Mutating an antibody against a bacterial NIPSNAP domain-containing protein

The target was a bacterial NIPSNAP domain-containing protein: MRQYQLRNYYFSSSSAAADYLLRWRLHVDSLKIFNVETHGFFSASKEPNRVVALVSYPSGANPDDVIGAYMKSEEFKADMSGFDMLQMERVETLLLTPDTNSPLY

The starting antibody Fv, numbered sequentially along each chain, with H: and L: marking heavy and light residues and target residues left unprefixed, was: VH: EVQLVQSGPEVKKPGASIKVSCRASGYTISQYRMTWVRQAPGQGLEWMGWILSLAGIDNSAQKFQGRVTMTTDTSTSTAYMEVRSLRSDDTAVYYCARIEKVRGTSKDGNYWGQGTLVTVSS VL: DIVMTQSPLSLPVTLGQPASISCRSSRGLLDKDGYINLNWFQQRPGQSPRRLIHNASNRSSGVPDRFSGSGSRTDFTLKISRVEAEDVGVYYCMQDLEHPYTFGQGTKVEIK

Backbone model:
Amino acid sequence: MRQYQLRNYYFSSSSAAADYLLRWRLHVDSLKIFNVETHGFFSASKEPNRVVALVSYPSGANPDDVIGAYMKSEEFKADMSGFDMLQMERVETLLLTPDTNSPLY
Amino acid sequence: EVQLVQSGPEVKKPGASIKVSCRASGYTISQYRMTWVRQAPGQGLEWMGWILSLAGIDNSAQKFQGRVTMTTDTSTSTAYMEVRSLRSDDTAVYYCARIEKVRGTSKDGNYWGQGTLVTVSS
Amino acid sequence: DIVMTQSPLSLPVTLGQPASISCRSSRGLLDKDGYINLNWFQQRPGQSPRRLIHNASNRSSGVPDRFSGSGSRTDFTLKISRVEAEDVGVYYCMQDLEHPYTFGQGTKVEIK
């Protein structure tokens, strides 16, 4: 049973958030190497400094450990080439258990 | 229920190092910046830097670069700030804080540890 | 580095009267998204600091409405409409536009 997580990324500027959203197109593929599936990535309509992503992890995995390993990887570093990481303020997350009647489960 | 609890006061000699701990509860420490601020006796607040350990980044004021190391241990939910090669003018109360830059509708995070007095004297 | 300059550095006040603290920055604090990157902190005697105001004029949660912030570009003011005994302490402005973030020198408010 996969674990789902809503991830909220907050940036100092709207331009950094927009840039990071574009990088998610690359993250979709690079995260798969770590068995992380991306189910959506979004701008927040009234919050231009915020990027939202919905992901899932393997059953029994620790999401913090998986993401930690990913963010140290060469794949992540390549995705983030030229990005000013000092613009990232915080990441807020919510673990989710899908209902068996949900389209994602 | 966010709380930041710091290690107790320390007395050190010049040339020594000090590692101040800041135990966080109520959130995942690696996901937020942890800011360090110091205050010499009778003086104002001085920003030292922050660490965002999920992103593997930190930033510190130029005067501290080379002498200050900030780390976190996610398994114990504890942030650390180490000052090496202590001088008498490093005598201060050291605070950890989670202070969020507010943008749009985001929450107004404003959490401080109780402070750690570090005294550097011969 | 952006220099933050407060005045006065010492402010004796009378209970129930208004008080005003000025802060000037060496550069404009308005960013491209329209945020004014100016904060006010209060430190009561023997306590940790707490933020009163963010983005120049927005009160932080739990801060009494007798505190207000105003200002533009480089000149900022914290006002206390009616000073109470618990308002004794040191007040700091701080910019978070550019690293390193910097505080003003502090303004000590005390009852005369």

Every structure and outcome here came from a prediction, and none from an experiment.

The first round, H:R33G/H:L52N, gave what was predicted to be a far worse binder. H:Arg33 had formed a salt bridge with Glu89 and hydrogen bonds to the backbone of Leu86 and Met88, whereas glycine only grazed Glu89. H:Asn52 traded leucine's packing on Met88 for a bond to its backbone, which apparently could not cover the losses. The starting design remained the running best.

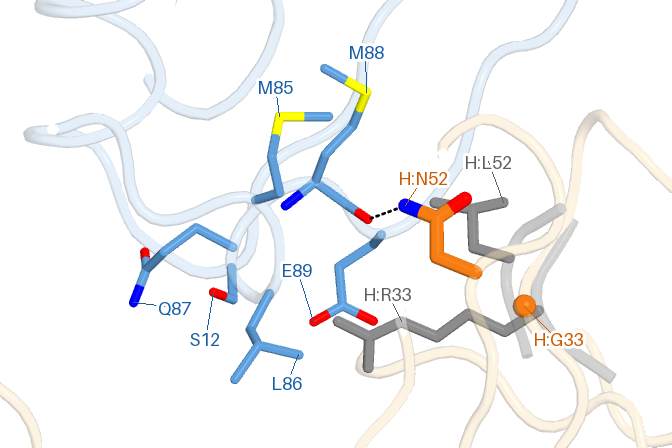
H:R33G/H:L52N near Leu86, Met88 and Glu89, with old side chains gray, new ones orange and target residues blue. The close-ups each come from a single predicted structure, whose polar contacts are dashed; only those that persist from model to model count as bonds in the text.

Next came H:T28S/H:L52Y, and predicted binding worsened sharply. Heavy position 28 only brushed Asp64 with either side chain. H:Tyr52 kept the Met88 contact, added Arg90 and hydrogen-bonded to the Val91 backbone, so the contacts did not explain the drop. The pair was discarded.

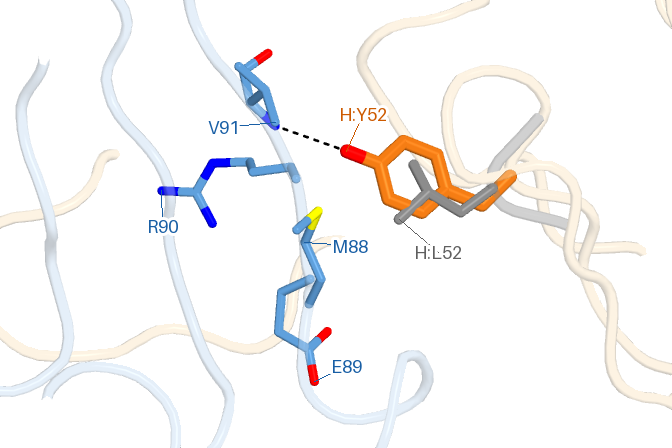
H:L52Y beside Met88, Arg90 and Val91.

The model suggested that H:L52A/L:D33V/L:Y35K left affinity far lower than before. The mutations removed H:Leu52, which had rested on Met88, L:Asp33, which had hydrogen-bonded to Ser14, and L:Tyr35, at the edge of Asn49. The variant could not be placed reliably on the target, so its contacts were unknown, and it was dropped.

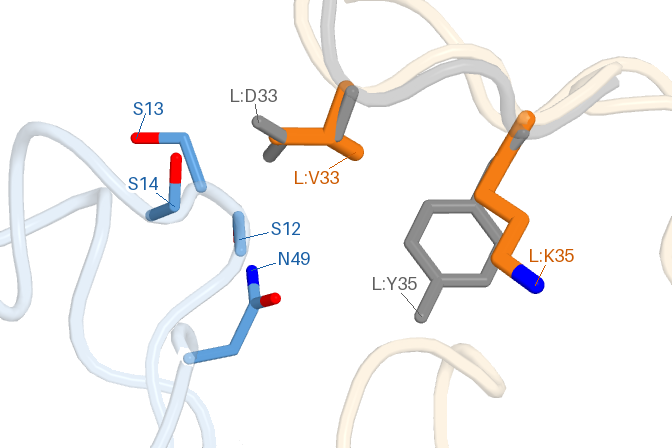
L:D33V/L:Y35K near Ser14 and Asn49, with the variant laid onto the earlier design's pose.

The H:G56L/H:S106Q variant's predicted affinity rose above the running best. H:Gly56 had made no lasting contact, but leucine lay against Met71 and Lys72 on a target helix. Covering the methionine and the hydrocarbon stem of the lysine was a plausible source of the gain, though neither mutation was tested alone. H:Gln106 packed against Tyr10, as serine had. Elsewhere, H:Gln31 picked up Glu92 and H:Thr105 lost its hydrogen bond to Glu47. Both mutations were carried forward.

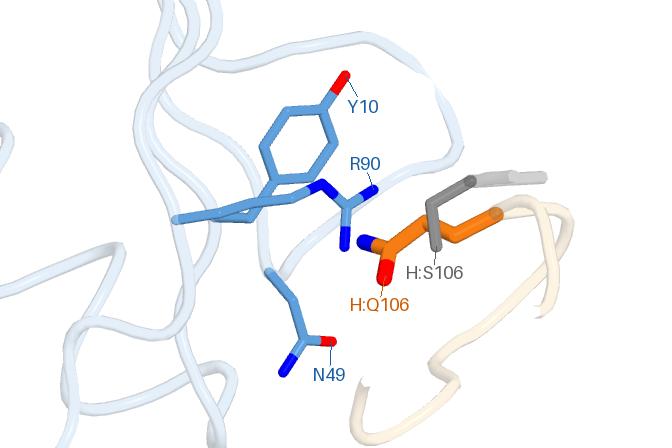
H:S106Q with Tyr10, Asn49 and Arg90.

With H:L54M/H:D108Y/L:K32E, the complex was expected to form more readily. L:Lys32 had had no steady partner, while glutamate lay against Ser13 and hydrogen-bonded to Ser14 and Ser15, including the Ser15 backbone. A carboxylate suits the hydroxyls and exposed amides at the start of a helix, which may have helped. H:Met54 kept leucine's contact with Val91, H:Tyr108 stayed off the target, and H:Gln106 gained hydrogen bonds to Glu47 and Asn49. All three mutations entered the running best, their separate shares unknown.

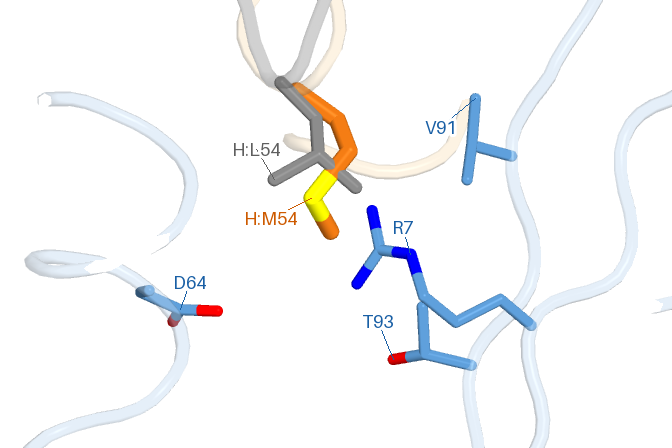
H:L54M among Arg7, Asp64, Val91 and Thr93.

Round six tried H:L52V/H:L56Y, and binding dropped steeply in the model. H:Leu52 had by now been packing against both Met88 and Arg90, but the shorter valine merely skimmed Glu89. H:Tyr56 lost the hold on Met71 and Lys72. Losing both patches likely explained the result, and neither mutation was kept.

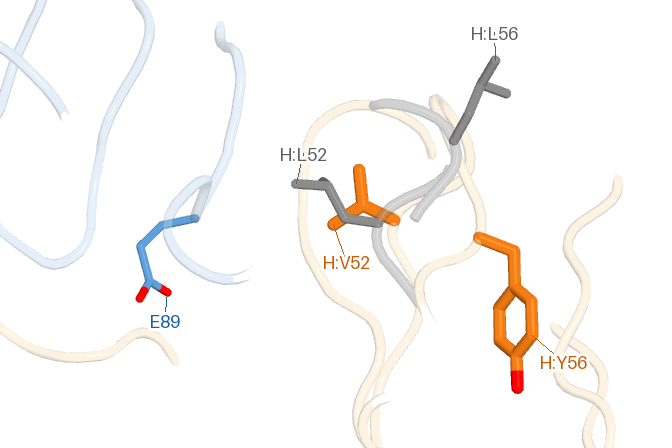
H:L52V/H:L56Y with Glu89, the old binder laid onto the new pose.

H:Q31R/H:Y32T/H:R33Q was predicted to make a far worse binder. H:Arg31 preserved the backbone-to-backbone hydrogen bond with Val91, but no longer lay against Glu92. H:Thr32 kept Arg90 and lost tyrosine's packing and hydrogen bond with Glu92. H:Gln33 still touched Glu89, without the salt bridge or the backbone bonds. Much of the polar network along this strand had gone, and the set was rejected.

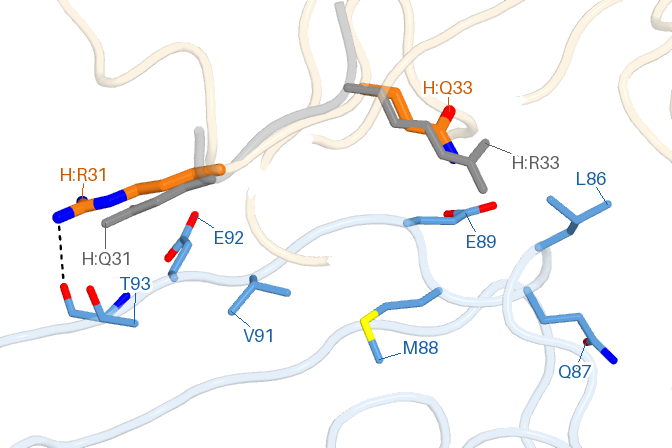
H:Q31R/H:R33Q along the target from Leu86 to Thr93.

For H:L52D/H:D58E/H:R103K, computed binding worsened greatly. H:Asp52 hardly reached Met88, and a charge probably suited that greasy spot poorly. H:Glu58 lost a faint contact with Leu86, while H:Lys103 kept the bond to the Ser12 backbone but left Asn49. H:Met54 took over Met71 from H:Leu56, and L:Glu32 lost its bond to Ser14. The running best stood.

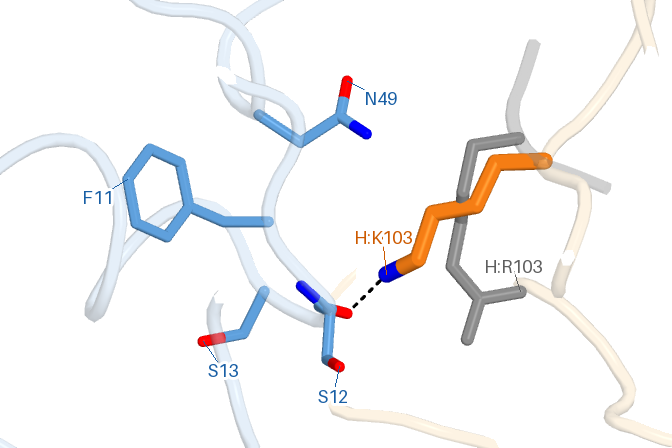
H:R103K near Phe11, Ser12 and Asn49.

The model put affinity lower after H:Q31N/H:K107L. H:Asn31 held on to Val91 and added a bond to its backbone, but lost Glu92 and the hydrogen bond to Thr93, perhaps because it is one methylene shorter than glutamine. H:Leu107 gave up only a glancing contact with Arg90. Neither was retained.

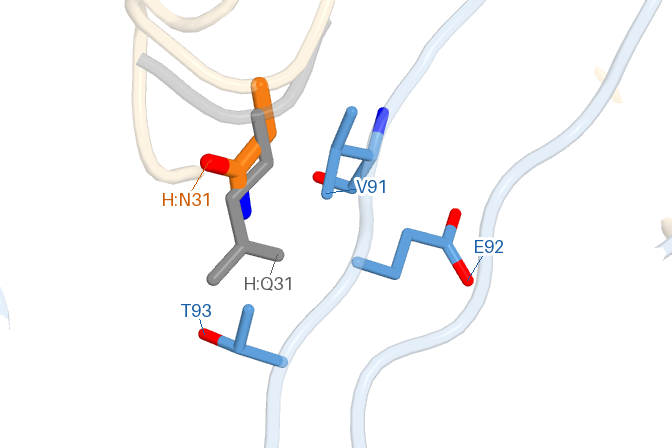
H:Q31N beside Val91, Glu92 and Thr93.

The predicted affinity of H:L52P/H:I57V/H:D58E sank far below the running best. H:Pro52 left Met88 and Arg90, H:Val57 lost isoleucine's packing on Met85, and H:Glu58 found no stable partner. Proline may have reshaped the loop, since H:Leu56 also slipped off Met71. New contacts elsewhere, with Ser12 and Leu86, did not save the variant.

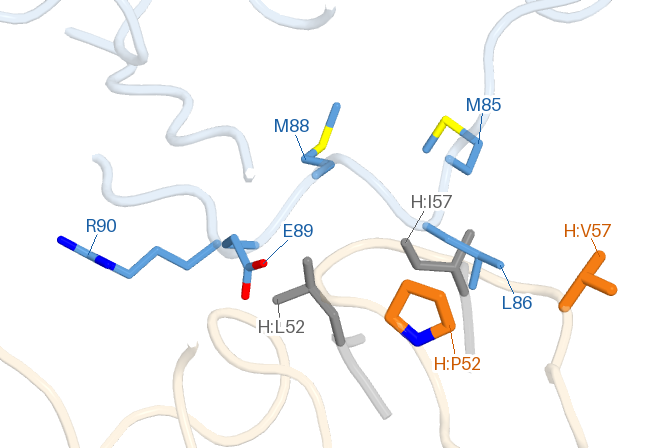
H:L52P/H:I57V near Met85, Leu86, Met88 and Arg90.

With H:L56F/H:N59V, the complex was expected to form about as readily as before. H:Phe56 covered Met71 and Lys72 and also reached Gly68, and H:Val59 sat against Leu86 as asparagine had. The helix seemed to accept a larger hydrophobic group without rewarding it, and the running best was unchanged.

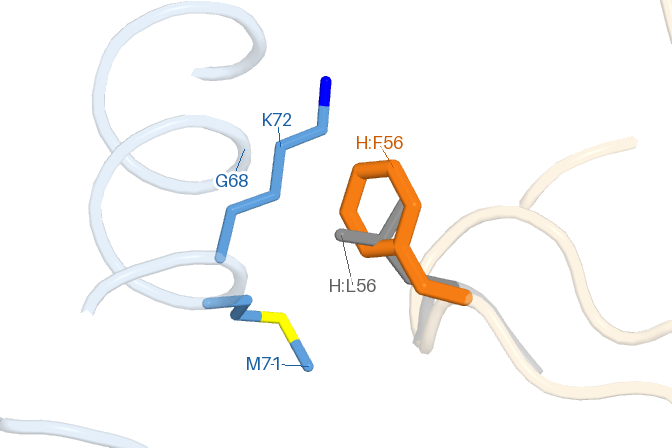
H:L56F with Gly68, Met71 and Lys72.

Round twelve tried H:Y32H/L:E32F/L:D33K, and modelled binding fell a long way. H:His32 kept Arg90 but lost Glu92. L:Phe32 still lay on Ser13, but neither it nor L:Lys33 replaced the carboxylates' hydrogen bonds to the serines, as neither side chain is a good acceptor. H:Arg33 also lost its salt bridge. All three were set aside.

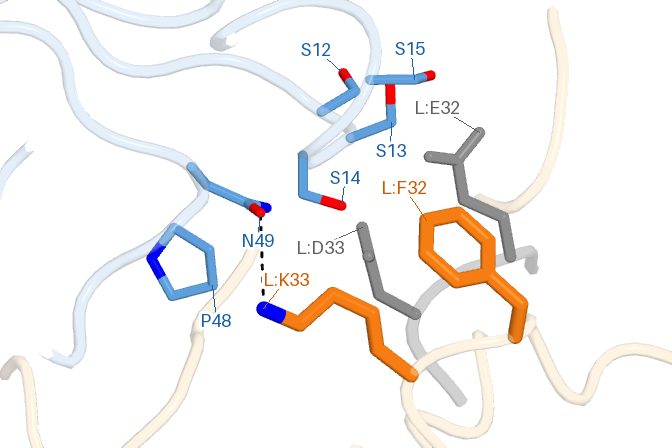
L:E32F/L:D33K near Ser13, Ser14, Ser15 and Pro48.

H:L52I/H:E100K gave a much poorer predicted binder and was also dropped. H:Ile52 rested on Glu89 instead of Met88 and Arg90, suggesting that shape mattered as well as greasiness. H:Lys100 brought a positive charge close to Arg90, where repulsion was likely. H:Gln106 also lost its packing on Tyr10 and its bonds to Glu47 and Asn49.

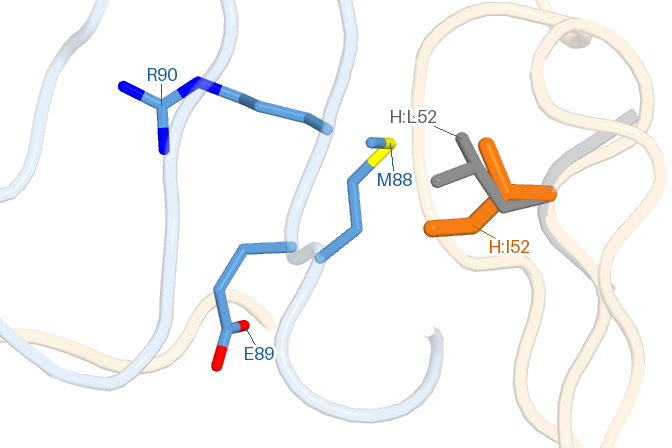
H:L52I beside Met88, Glu89 and Arg90.

Then came H:I57V/H:D58E/L:D33G, for which predicted binding worsened. This time H:Val57 stayed on Met85, and H:Glu58 brushed Leu86 as aspartate had. The likelier cost was L:Gly33, which lost the grip on Ser14. L:Glu32 shifted a hydrogen bond from Ser14 to Ser13, and H:Gln106 lost its bonds to Glu47 and Asn49. Nothing was carried forward.

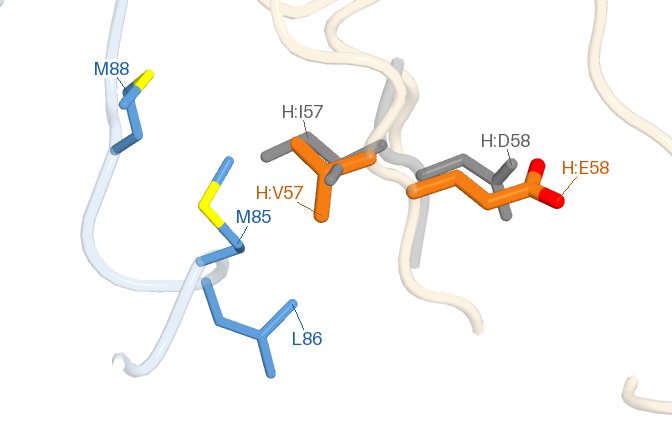
H:I57V/H:D58E near Met85, Leu86 and Met88.

The model suggested that H:I57P/H:D58N/L:Y101M left affinity much lower. Direct contacts changed little: H:Pro57 stayed on Met85, H:Asn58 grazed Leu86, and L:Met101 lost a marginal touch on Glu89. The heavy-chain loop seemed to rearrange, however, perhaps around the proline. H:Ala55 moved onto Met71 and Lys72, while H:Leu52 lost Arg90 and H:Met54 lost Val91. The variant was discarded.

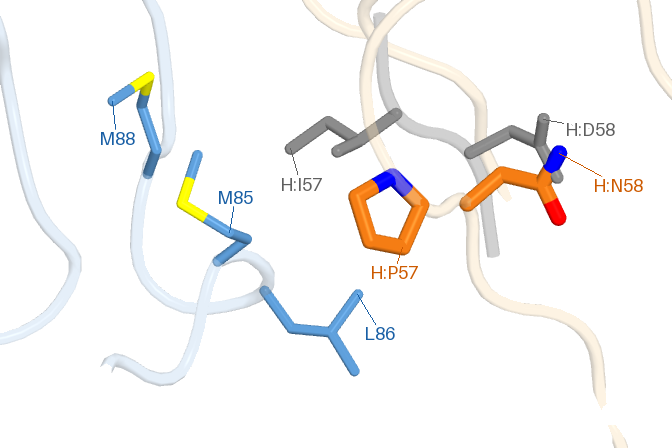
H:I57P/H:D58N with Met85, Leu86 and Met88.

The H:Y32M/H:L56N variant's computed affinity fell below the running best. H:Met32 kept Arg90 but, lacking tyrosine's ring and hydroxyl, no longer engaged Glu92. Polar H:Asn56 scarcely met Met71 and left Lys72. Either loss could have been responsible, and neither mutation was kept.

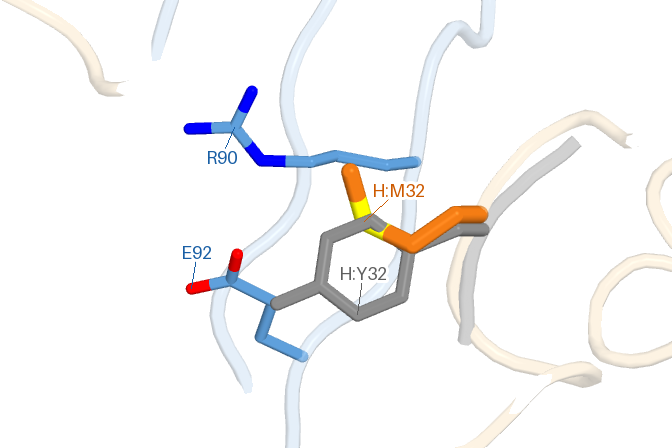
H:Y32M beside Arg90 and Glu92.

With H:R33N/H:L56I/H:R103N, the complex was predicted to form far less readily. H:Ile56 preserved the helix packing, so suspicion fell on the lost arginines. Short, neutral H:Asn33 made neither the salt bridge nor the backbone bonds, and H:Asn103 exchanged Ser12 and Asn49 for a bond to the Phe11 backbone. The running best held.

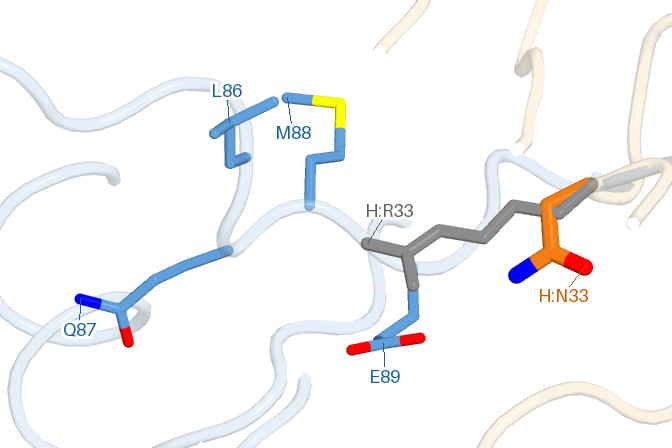
H:R33N near Leu86, Met88 and Glu89.

Round eighteen tried L:D33E/L:Y101L, and binding dropped in the model. L:Glu33 kept the hydrogen bonds to Ser14 and took over Ser13 from L:Glu32, while L:Leu101 lost only a faint contact with Glu89. These contacts explained little, although H:Gln106 again lost its bonds to Glu47 and Asn49. The pair was not adopted.

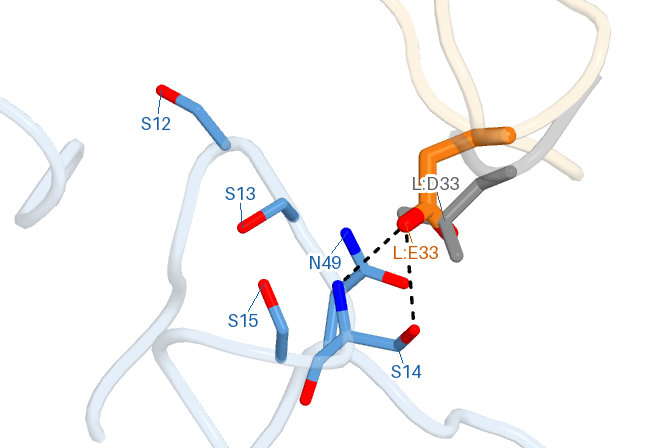
L:D33E with Ser13, Ser14, Ser15 and Asn49.

The best design overall came from round five and carried H:L54M/H:G56L/H:S106Q/H:D108Y/L:K32E. It was predicted to bind far better than the start, with a confidently modelled interface.

Its sequence was: VH: EVQLVQSGPEVKKPGASIKVSCRASGYTISQYRMTWVRQAPGQGLEWMGWILSMALIDNSAQKFQGRVTMTTDTSTSTAYMEVRSLRSDDTAVYYCARIEKVRGTQKYGNYWGQGTLVTVSS VL: DIVMTQSPLSLPVTLGQPASISCRSSRGLLDEDGYINLNWFQQRPGQSPRRLIHNASNRSSGVPDRFSGSGSRTDFTLKISRVEAEDVGVYYCMQDLEHPYTFGQGTKVEIK

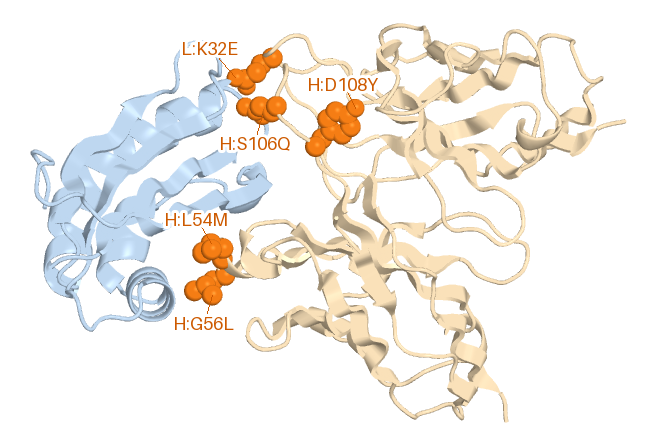
The whole final complex, with the target pale blue, the binder pale orange and the side chains that differ from the start as orange spheres.

What, then, did this target want? Along its stretch from Met85 to Thr93, the predictions favored H:Gln31 against Val91 and Thr93, H:Tyr32 across Arg90 and Glu92, and H:Arg33 pairing with Glu89 and the nearby backbone. Beside these, they favored hydrophobic packing: H:Trp50 on Leu86, H:Leu52 on Met88 and Arg90, H:Met54 on Val91 and H:Ile57 on Met85, with leucine or phenylalanine at heavy position 56 covering Met71 and Lys72. They also favored acidic L:Glu32 and L:Asp33 at Ser13 to Ser15, and long hydrogen-bonding side chains, H:Arg103 and H:Gln106, toward Ser12, Glu47 and Asn49.

Mutations always came in groups, so each preference was an inference. Still, every variant that replaced H:Arg33 or H:Leu52 was predicted to bind far worse, and every one that replaced H:Tyr32 or L:Asp33 also lost ground. The predictions favored leaving those four alone, keeping proline out of the second heavy-chain binding loop, and avoiding a new positive charge next to Arg90.